A tyrosine stands out from a helix on the target, a response regulator from Deinococcus hopiensis that contains a CheY-like receiver domain and an AraC-type DNA-binding domain. Beside its ring lies a nonpolar patch of proline, isoleucine and leucine, bordered by charged side chains and loops.

Target sequence: MSPRTPVSLLLVDDSPIDIYLVQLALDTLGFPVHLEVIFESQEALKRLQSAPAPDVLLMDMYMPGLNGLEVLQALKGTLGGARVVLWSAGVRPEEVAVVQAAGAEAYLEKPLDNAALLSTLQTLLGQVDRRAS

Starting design, a minibinder of 80 residues: MSERERRIRKELKRFKRLLDILRERKGLIADPDMVLRLIDGIEAKIDAYRTEADFEEIWQDVIDLLATFDEQKALKAAQQ

Co-folded model of the target and the binder:
């Protein structure tokens, strides 16, 4: 049985705090994840337009420059099979449908506790290792 | 309360969670007392939050704390 390639996660978030929390959670989960981090929305757009899509894109909705919705709209559905999730400190219900119409699988509130963050990452990253049902 | 202020208050709650995580991990650092004082100071600023400028200061303090915590982890690892 061949070894599996690590699940690739692209985290787009301008907060070193969120990045630190995600890194801690990934260390706790312990299964192989290749983490790529981009701090700026325009750099993220260029990366997503010019290089292979990650398995999972986790992107902050509210960033300086382009917000997460604007990044998705500029990509115009070019992400292939990547699982795309936006998140923010506060989710407005009216934004969820717009974000999903732009190609996001979900728009989540950033977890307030470590257990919720672990569960979120386990769900997002664990499902990539399974074939589509 | 405005949507902006609501998001800031939620972000401040997440900062408090991070401070608690760092407190739980004080065994990983060379000078826990110094780091705990920095944590307590940031928590006091969060509790006194009133303005956008307060949030920006707290944000920067947390970033600086993370750098300090990582330096302290490296110091402790080098002593062992």
């Amino acid at each position: 049985m061949s070894p599996r390639t690590p699940v690739s996660l692209l985290l787009v978030d301008d907060s070193p705090i969120d990045i630190y929390l995600v890194q801690l959670a990934l260390d706790t989960l312990g299964f192989p994840v290749h983490l790529e981090v981009i701090f700026e929305s325009q750099e993220a757009l260029k990366r997503l337009q010019s290089a292979p899509a990650p398995d999972v894109l986790l992107m902050d909705m509210y960033m300086p420059g382009l917000n997460g919705l604007e990044v998705l709209q500029a990509l115009k559905g070019t992400l292939g099979g990547a699982r795309v999730v936006l998140w923010s400190a506060g989710v407005r219900p009216e934004e969820v449908a717009v974000v999903q119409a732009a190609g996001a699988e979900a728009y989540l509130e950033k977890p307030l506790d470590n257990a919720a963050l672990l569960s979120t990452l386990q769900t997002l990253l664990g499902q990539v290792d399974r074939r589509a049902s | 309360m405005s949507e902006r202020e609501r998001r800031i208050r939620k972000e401040l709650k997440r900062f408090k969670r991070l401070l608690d995580i760092l407190r739980e991990r004080k065994g990983l650092i060379a000078d826990p007392d110094m780091v705990l004082r920095l944590i307590d100071g940031i928590e006091a600023k969060i509790d006194a939050y009133r303005t956008e400028a307060d949030f920006e200061e707290i944000w920067q303090d947390v970033i600086d704390l993370l750098a300090t915590f990582d330096e302290q982890k490296a110091l402790k690892a080098a002593q062992q």

At the start, the binder's first helix runs past the target's loops to Ile17, Asp18 and Leu21, while its third helix meets the target around Pro16, Ile17 and Tyr20. Every structure and change in binding described here is computed, with nothing measured at the bench.

## Variant 1: Glu11Met

Glu11Met is flagged by the prediction as probably looser than the starting design. The binder's Glu11, on the first helix, sits near the target's Asp18, so removing its negative charge might be expected to relieve repulsion. With methionine, however, the binder can no longer be placed reliably on the target. The contacts do not explain why, though a polar side chain may suit this charged neighbourhood better. Glu11 stays.

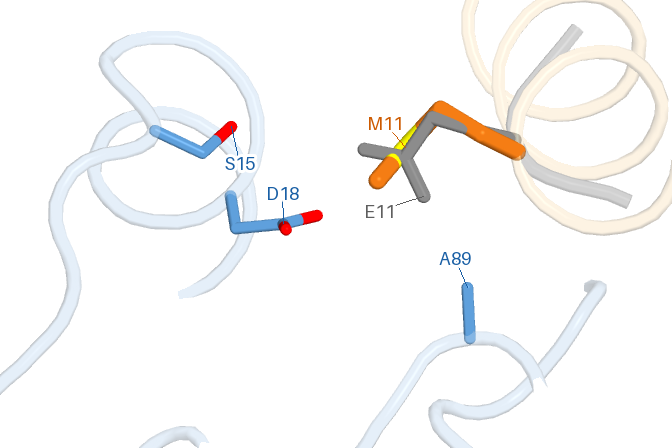
Glu11Met, with the old side chain in gray, the new one in orange, and the target's Ser15, Asp18 and Ala89 in blue. Dashes in these pictures mark polar contacts in a single prediction; the description keeps to bonds found in a majority of the models.

## Variant 2: Arg25Gln

At a glance, Arg25Gln seems binding-neutral in the model. Arg25, late in the binder's first helix, only grazes the target's Leu24, whereas glutamine hydrogen-bonds to the target's Tyr20. The binder's Leu18 and Leu22 also settle against that ring, and its Ile21 against the target's Leu24, but its Asp70 loses a hydrogen bond to Tyr20. The gains and the loss may cancel, and the edit is not kept.

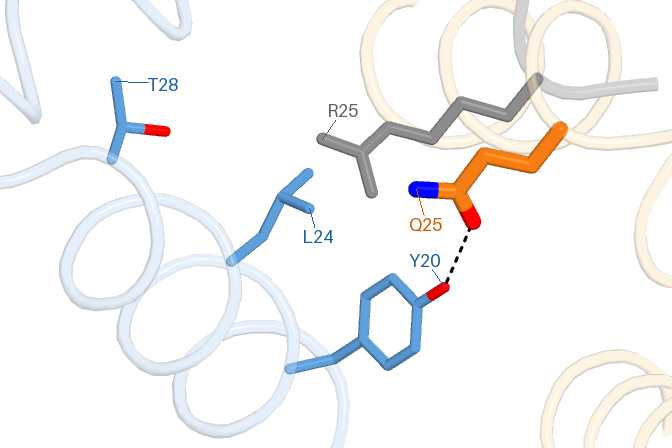
Arg25Gln beside the target's Tyr20, Leu24 and Thr28.

## Variant 3: Leu66Arg

The predicted effect of Leu66Arg on binding is strongly detrimental. Leu66, on the binder's third helix, rests against the target's Tyr20, and with arginine no trustworthy arrangement of the complex emerges. A long, charged side chain probably fits poorly where the leucine covered nonpolar surface, since burying a charge strips away its water. The edit is dropped.

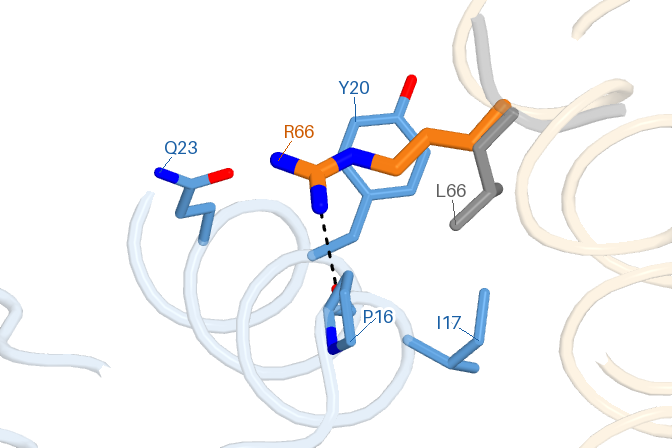
Leu66Arg with the target's Pro16, Ile17, Tyr20 and Gln23.

## Variant 4: Glu3Gln

The Glu3Gln edit is expected to leave affinity about where it was. Near the start of the first helix, the binder's Glu3 lies against the target's Arg92. Glutamine keeps that contact and adds a hydrogen bond, which suggests that a neutral amide serves about as well as the acid. Glu3 is retained.

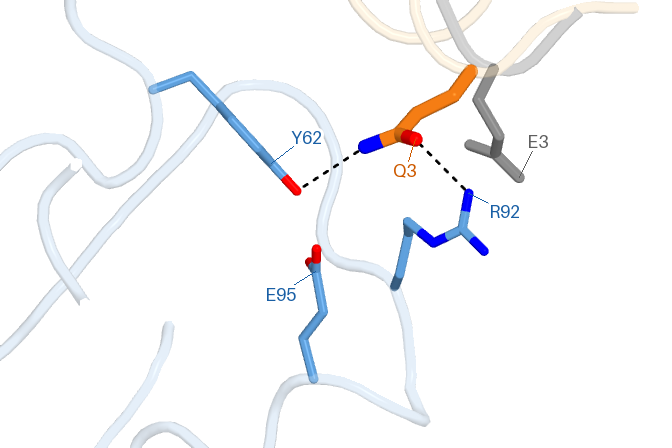
Glu3Gln near the target's Tyr62, Arg92 and Glu95.

## Variant 5: Asp70Arg

For the Asp70Arg variant, modelled binding deteriorates. Asp70, on the binder's third helix, hydrogen-bonds to the target's Tyr20, but with arginine the binder's placement becomes uncertain. Arginine is much longer, reverses the charge and cannot accept a hydrogen bond from the tyrosine hydroxyl, and any of these could contribute. The starting design remains the running best.

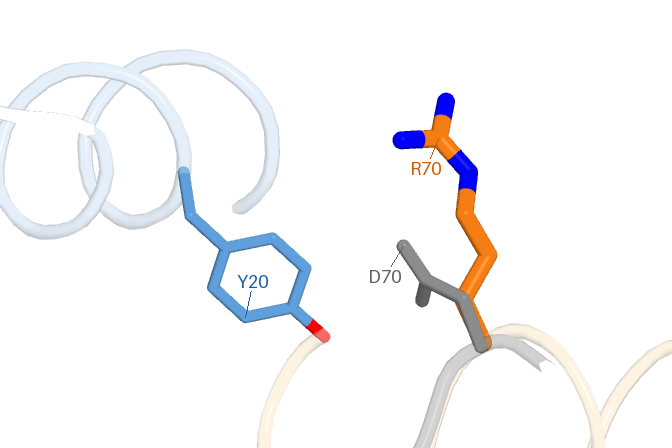
Asp70Arg and the target's Tyr20.

## Variant 6: Glu11Leu

Glu11Leu is predicted to be far looser than the running best. Like methionine, leucine removes the binder's negative charge near the target's Asp18, and again no dependable binding mode appears. Both nonpolar replacements fare worse, hinting that this position prefers a polar or acidic residue despite the apparent repulsion. Glu11 stays.

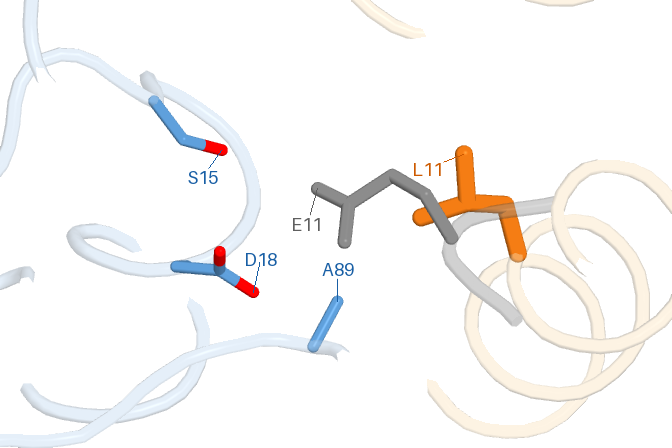
Glu11Leu with the target's Ser15, Asp18 and Ala89.

## Variant 7: Asp70Ala

A quick look at Asp70Ala shows little change in computed binding. Alanine gives up the hydrogen bond to the target's Tyr20 and makes no lasting contact of its own, while the binder's Leu18 and Leu22 come against the ring, perhaps compensating. Arginine's penalty therefore probably reflects its charge or bulk more than the missing bond. Alanine is not adopted.

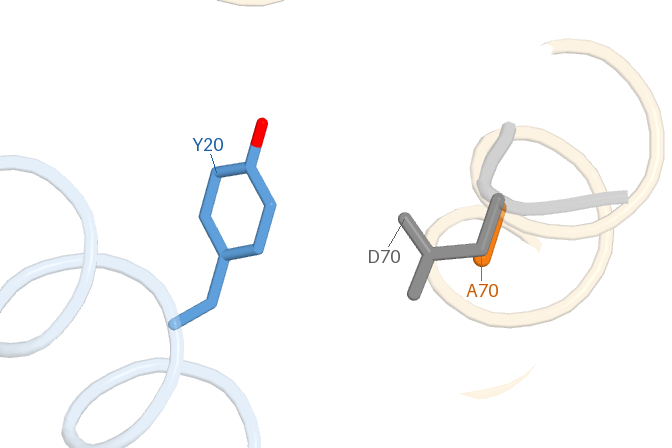
Asp70Ala beside the target's Tyr20.

## Variant 8: Leu66Ile

The effect of Leu66Ile on predicted binding is favorable. Where leucine touches the target's Tyr20, isoleucine reaches both Tyr20 and Ile17. The binder's Leu18 and Asp70 also gain packing against Tyr20, and its Trp59 against Ile17. Isoleucine is similarly nonpolar but branches closer to the backbone, a shape that may let the third helix sit more snugly on this patch. This variant becomes the running best.

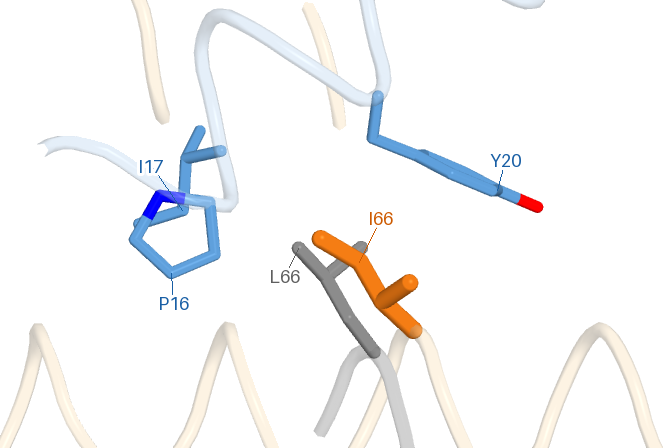
Leu66Ile with the target's Pro16, Ile17 and Tyr20.

## Variant 9: Asp33Glu

The Asp33Glu edit leaves modelled affinity essentially unchanged. Position 33 lies on the binder's second helix, where neither acid makes sustained contact with the target. Lengthening the side chain while preserving its charge presumably matters little there, and the edit is left behind.

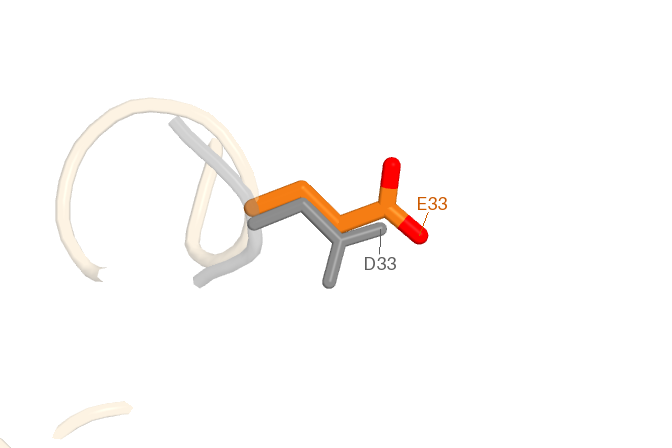
Asp33Glu, with no target residue near enough to be drawn.

## Variant 10: Asp70Glu

For the Asp70Glu variant, binding is predicted to improve. Both acids hydrogen-bond to the target's Tyr20 and lie against it, so the contacts alone do not account for the gain. Glutamate's extra methylene may allow a better geometry, which would fit with aspartate offering no clear advantage over alanine earlier. Glu70 joins Ile66 in the running best.

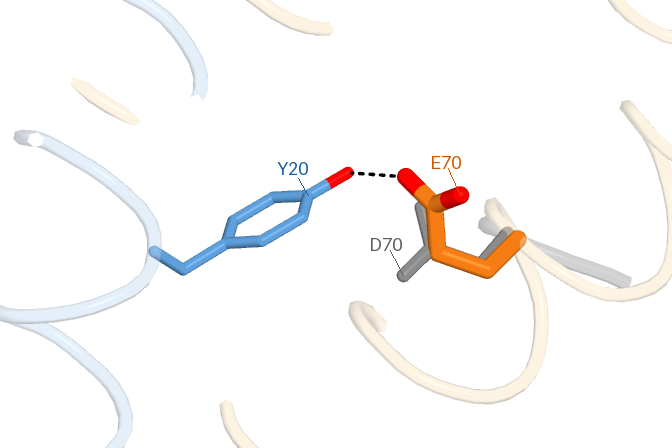
Asp70Glu next to the target's Tyr20.

## Variant 11: Leu22Glu

Leu22Glu is flagged as much looser than the running best in the prediction. Leu22, on the binder's first helix, merely brushes the target's Tyr20, yet glutamate leaves the model without a convincing complex. The charge may be unwelcome beside the nonpolar patch, or it may disturb packing between the binder's own helices. A light contact is no guarantee that a residue is free to change, and Leu22 stays.

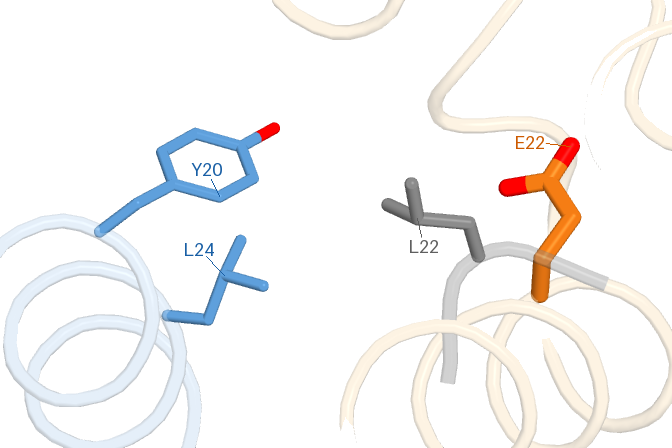
Leu22Glu, laid onto the earlier design's pose, with the target's Tyr20 and Leu24.

## Variant 12: Arg17Met

Arg17Met seems to help computed binding a great deal. In the running best, Arg17 on the binder's first helix leans on the target's Asp113. Methionine keeps that contact and also reaches the target's Leu21 and Asn114. Elsewhere, the binder's Lys13 meets the target's Leu112, and its Arg25 forms a salt bridge with the target's Asp27. A flexible, uncharged chain plausibly suits the space between the target's helix and loop. Met17 is carried forward.

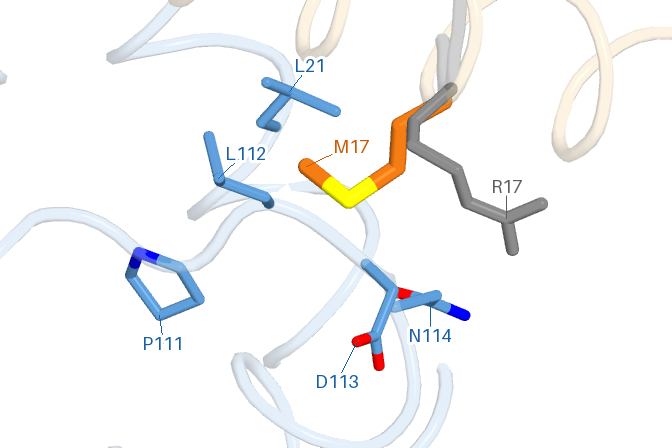
Arg17Met among the target's Leu21, Pro111, Leu112, Asp113 and Asn114.

## Variant 13: Met17Ile

The modelled effect of Met17Ile on binding is detrimental. Isoleucine still touches the target's Asp113 and Asn114 and picks up Leu112, but it loses Leu21. Being nonpolar is apparently not enough: the shorter, branched side chain seems unable to span from loop to helix as methionine does. The binder keeps Met17.

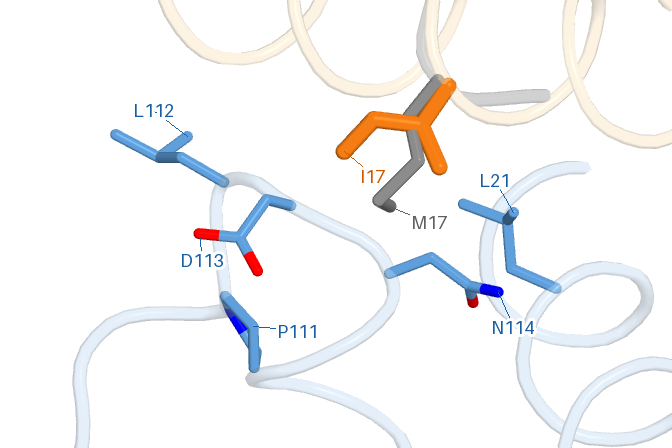
Met17Ile with the target's Leu21 and its loop from Pro111 to Asn114.

## Variant 14: Lys10Met

The Lys10Met edit is predicted to spare affinity without adding to it. On the binder's first helix, Lys10 forms a salt bridge with the target's Glu109, which methionine trades for packing against the target's Leu112. The binder's Arg14 also gains a hydrogen bond to the backbone of the target's Pro111 and is no longer close to the target's positive Lys110. The exchange appears roughly even, and Lys10 remains.

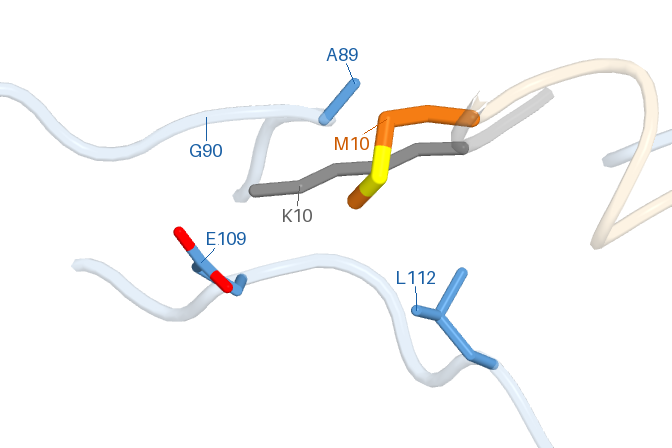
Lys10Met near the target's Ala89, Gly90, Glu109 and Leu112.

## Variant 15: Phe69Tyr

For the Phe69Tyr variant, binding is expected to persist about unchanged. On the binder's third helix, either ring only skims the target's Tyr20, and the added hydroxyl finds no new partner on the target. The edit is not kept.

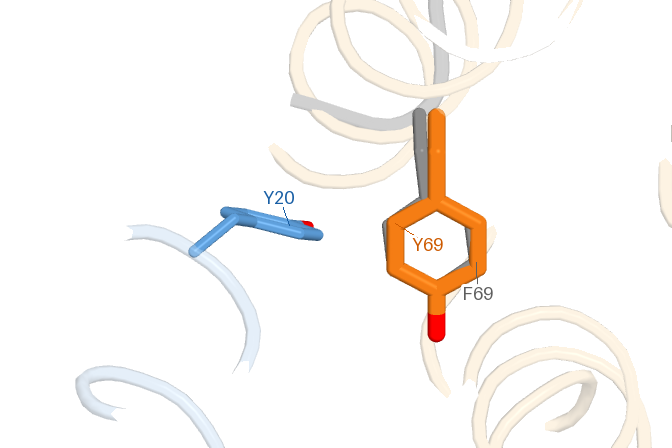
Phe69Tyr and the target's Tyr20.

## Variant 16: Ile63Leu

Ile63Leu comes out of the prediction as probably indistinguishable from the running best. At this third-helix position, both side chains cover the target's Pro16 and Ile17, so either shape seems adequate. The binder's Arg14 also loses its close approach to the target's Lys110, with no evident benefit. Ile63 stays.

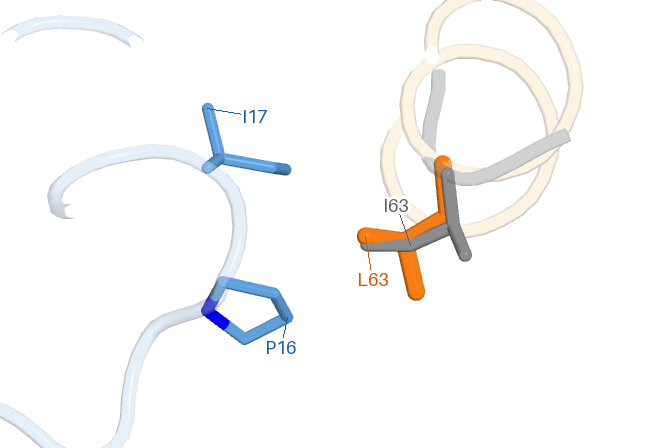
Ile63Leu with the target's Pro16 and Ile17.

## What the target wants

The best design overall carries Arg17Met, Leu66Ile and Asp70Glu, and is predicted to bind far better than the start, with a confidently modelled interface.

Final sequence: MSERERRIRKELKRFKMLLDILRERKGLIADPDMVLRLIDGIEAKIDAYRTEADFEEIWQDVIDLIATFEEQKALKAAQQ

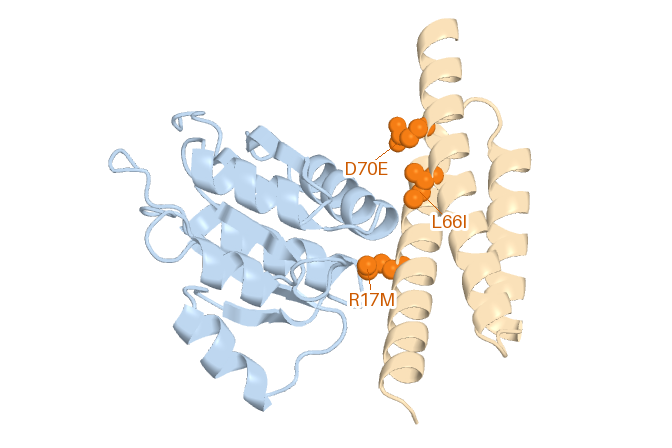
The whole final complex, with the target in pale blue, the binder in pale orange, and side chains that differ from the start as orange spheres.

The predictions favor a binder that covers the target's Pro16, Ile17, Tyr20 and Leu21 with nonpolar side chains. On the binder, that means isoleucine at 66, isoleucine or leucine at 63, and methionine at 17 to reach from the target's helix to its loop. The binder's Phe15, Leu18, Trp59 and Val62 complete this surface, although no variant tests them. At binder position 70, glutamate is the favored partner for the target's Tyr20.

Around this core, the binder's Glu3, Lys10, Arg14 and Arg25 form modelled salt bridges with the target's Arg92, Glu109, Asp18 and Asp27, respectively. Positions 3, 10 and 25 each tolerate an uncharged replacement, though the edits at 3 and 25 precede those bridges. The predictions argue against arginine at binder positions 66 and 70, glutamate at 22, isoleucine in place of Met17, and methionine or leucine in place of Glu11, however awkward its charge looks beside the target's Asp18.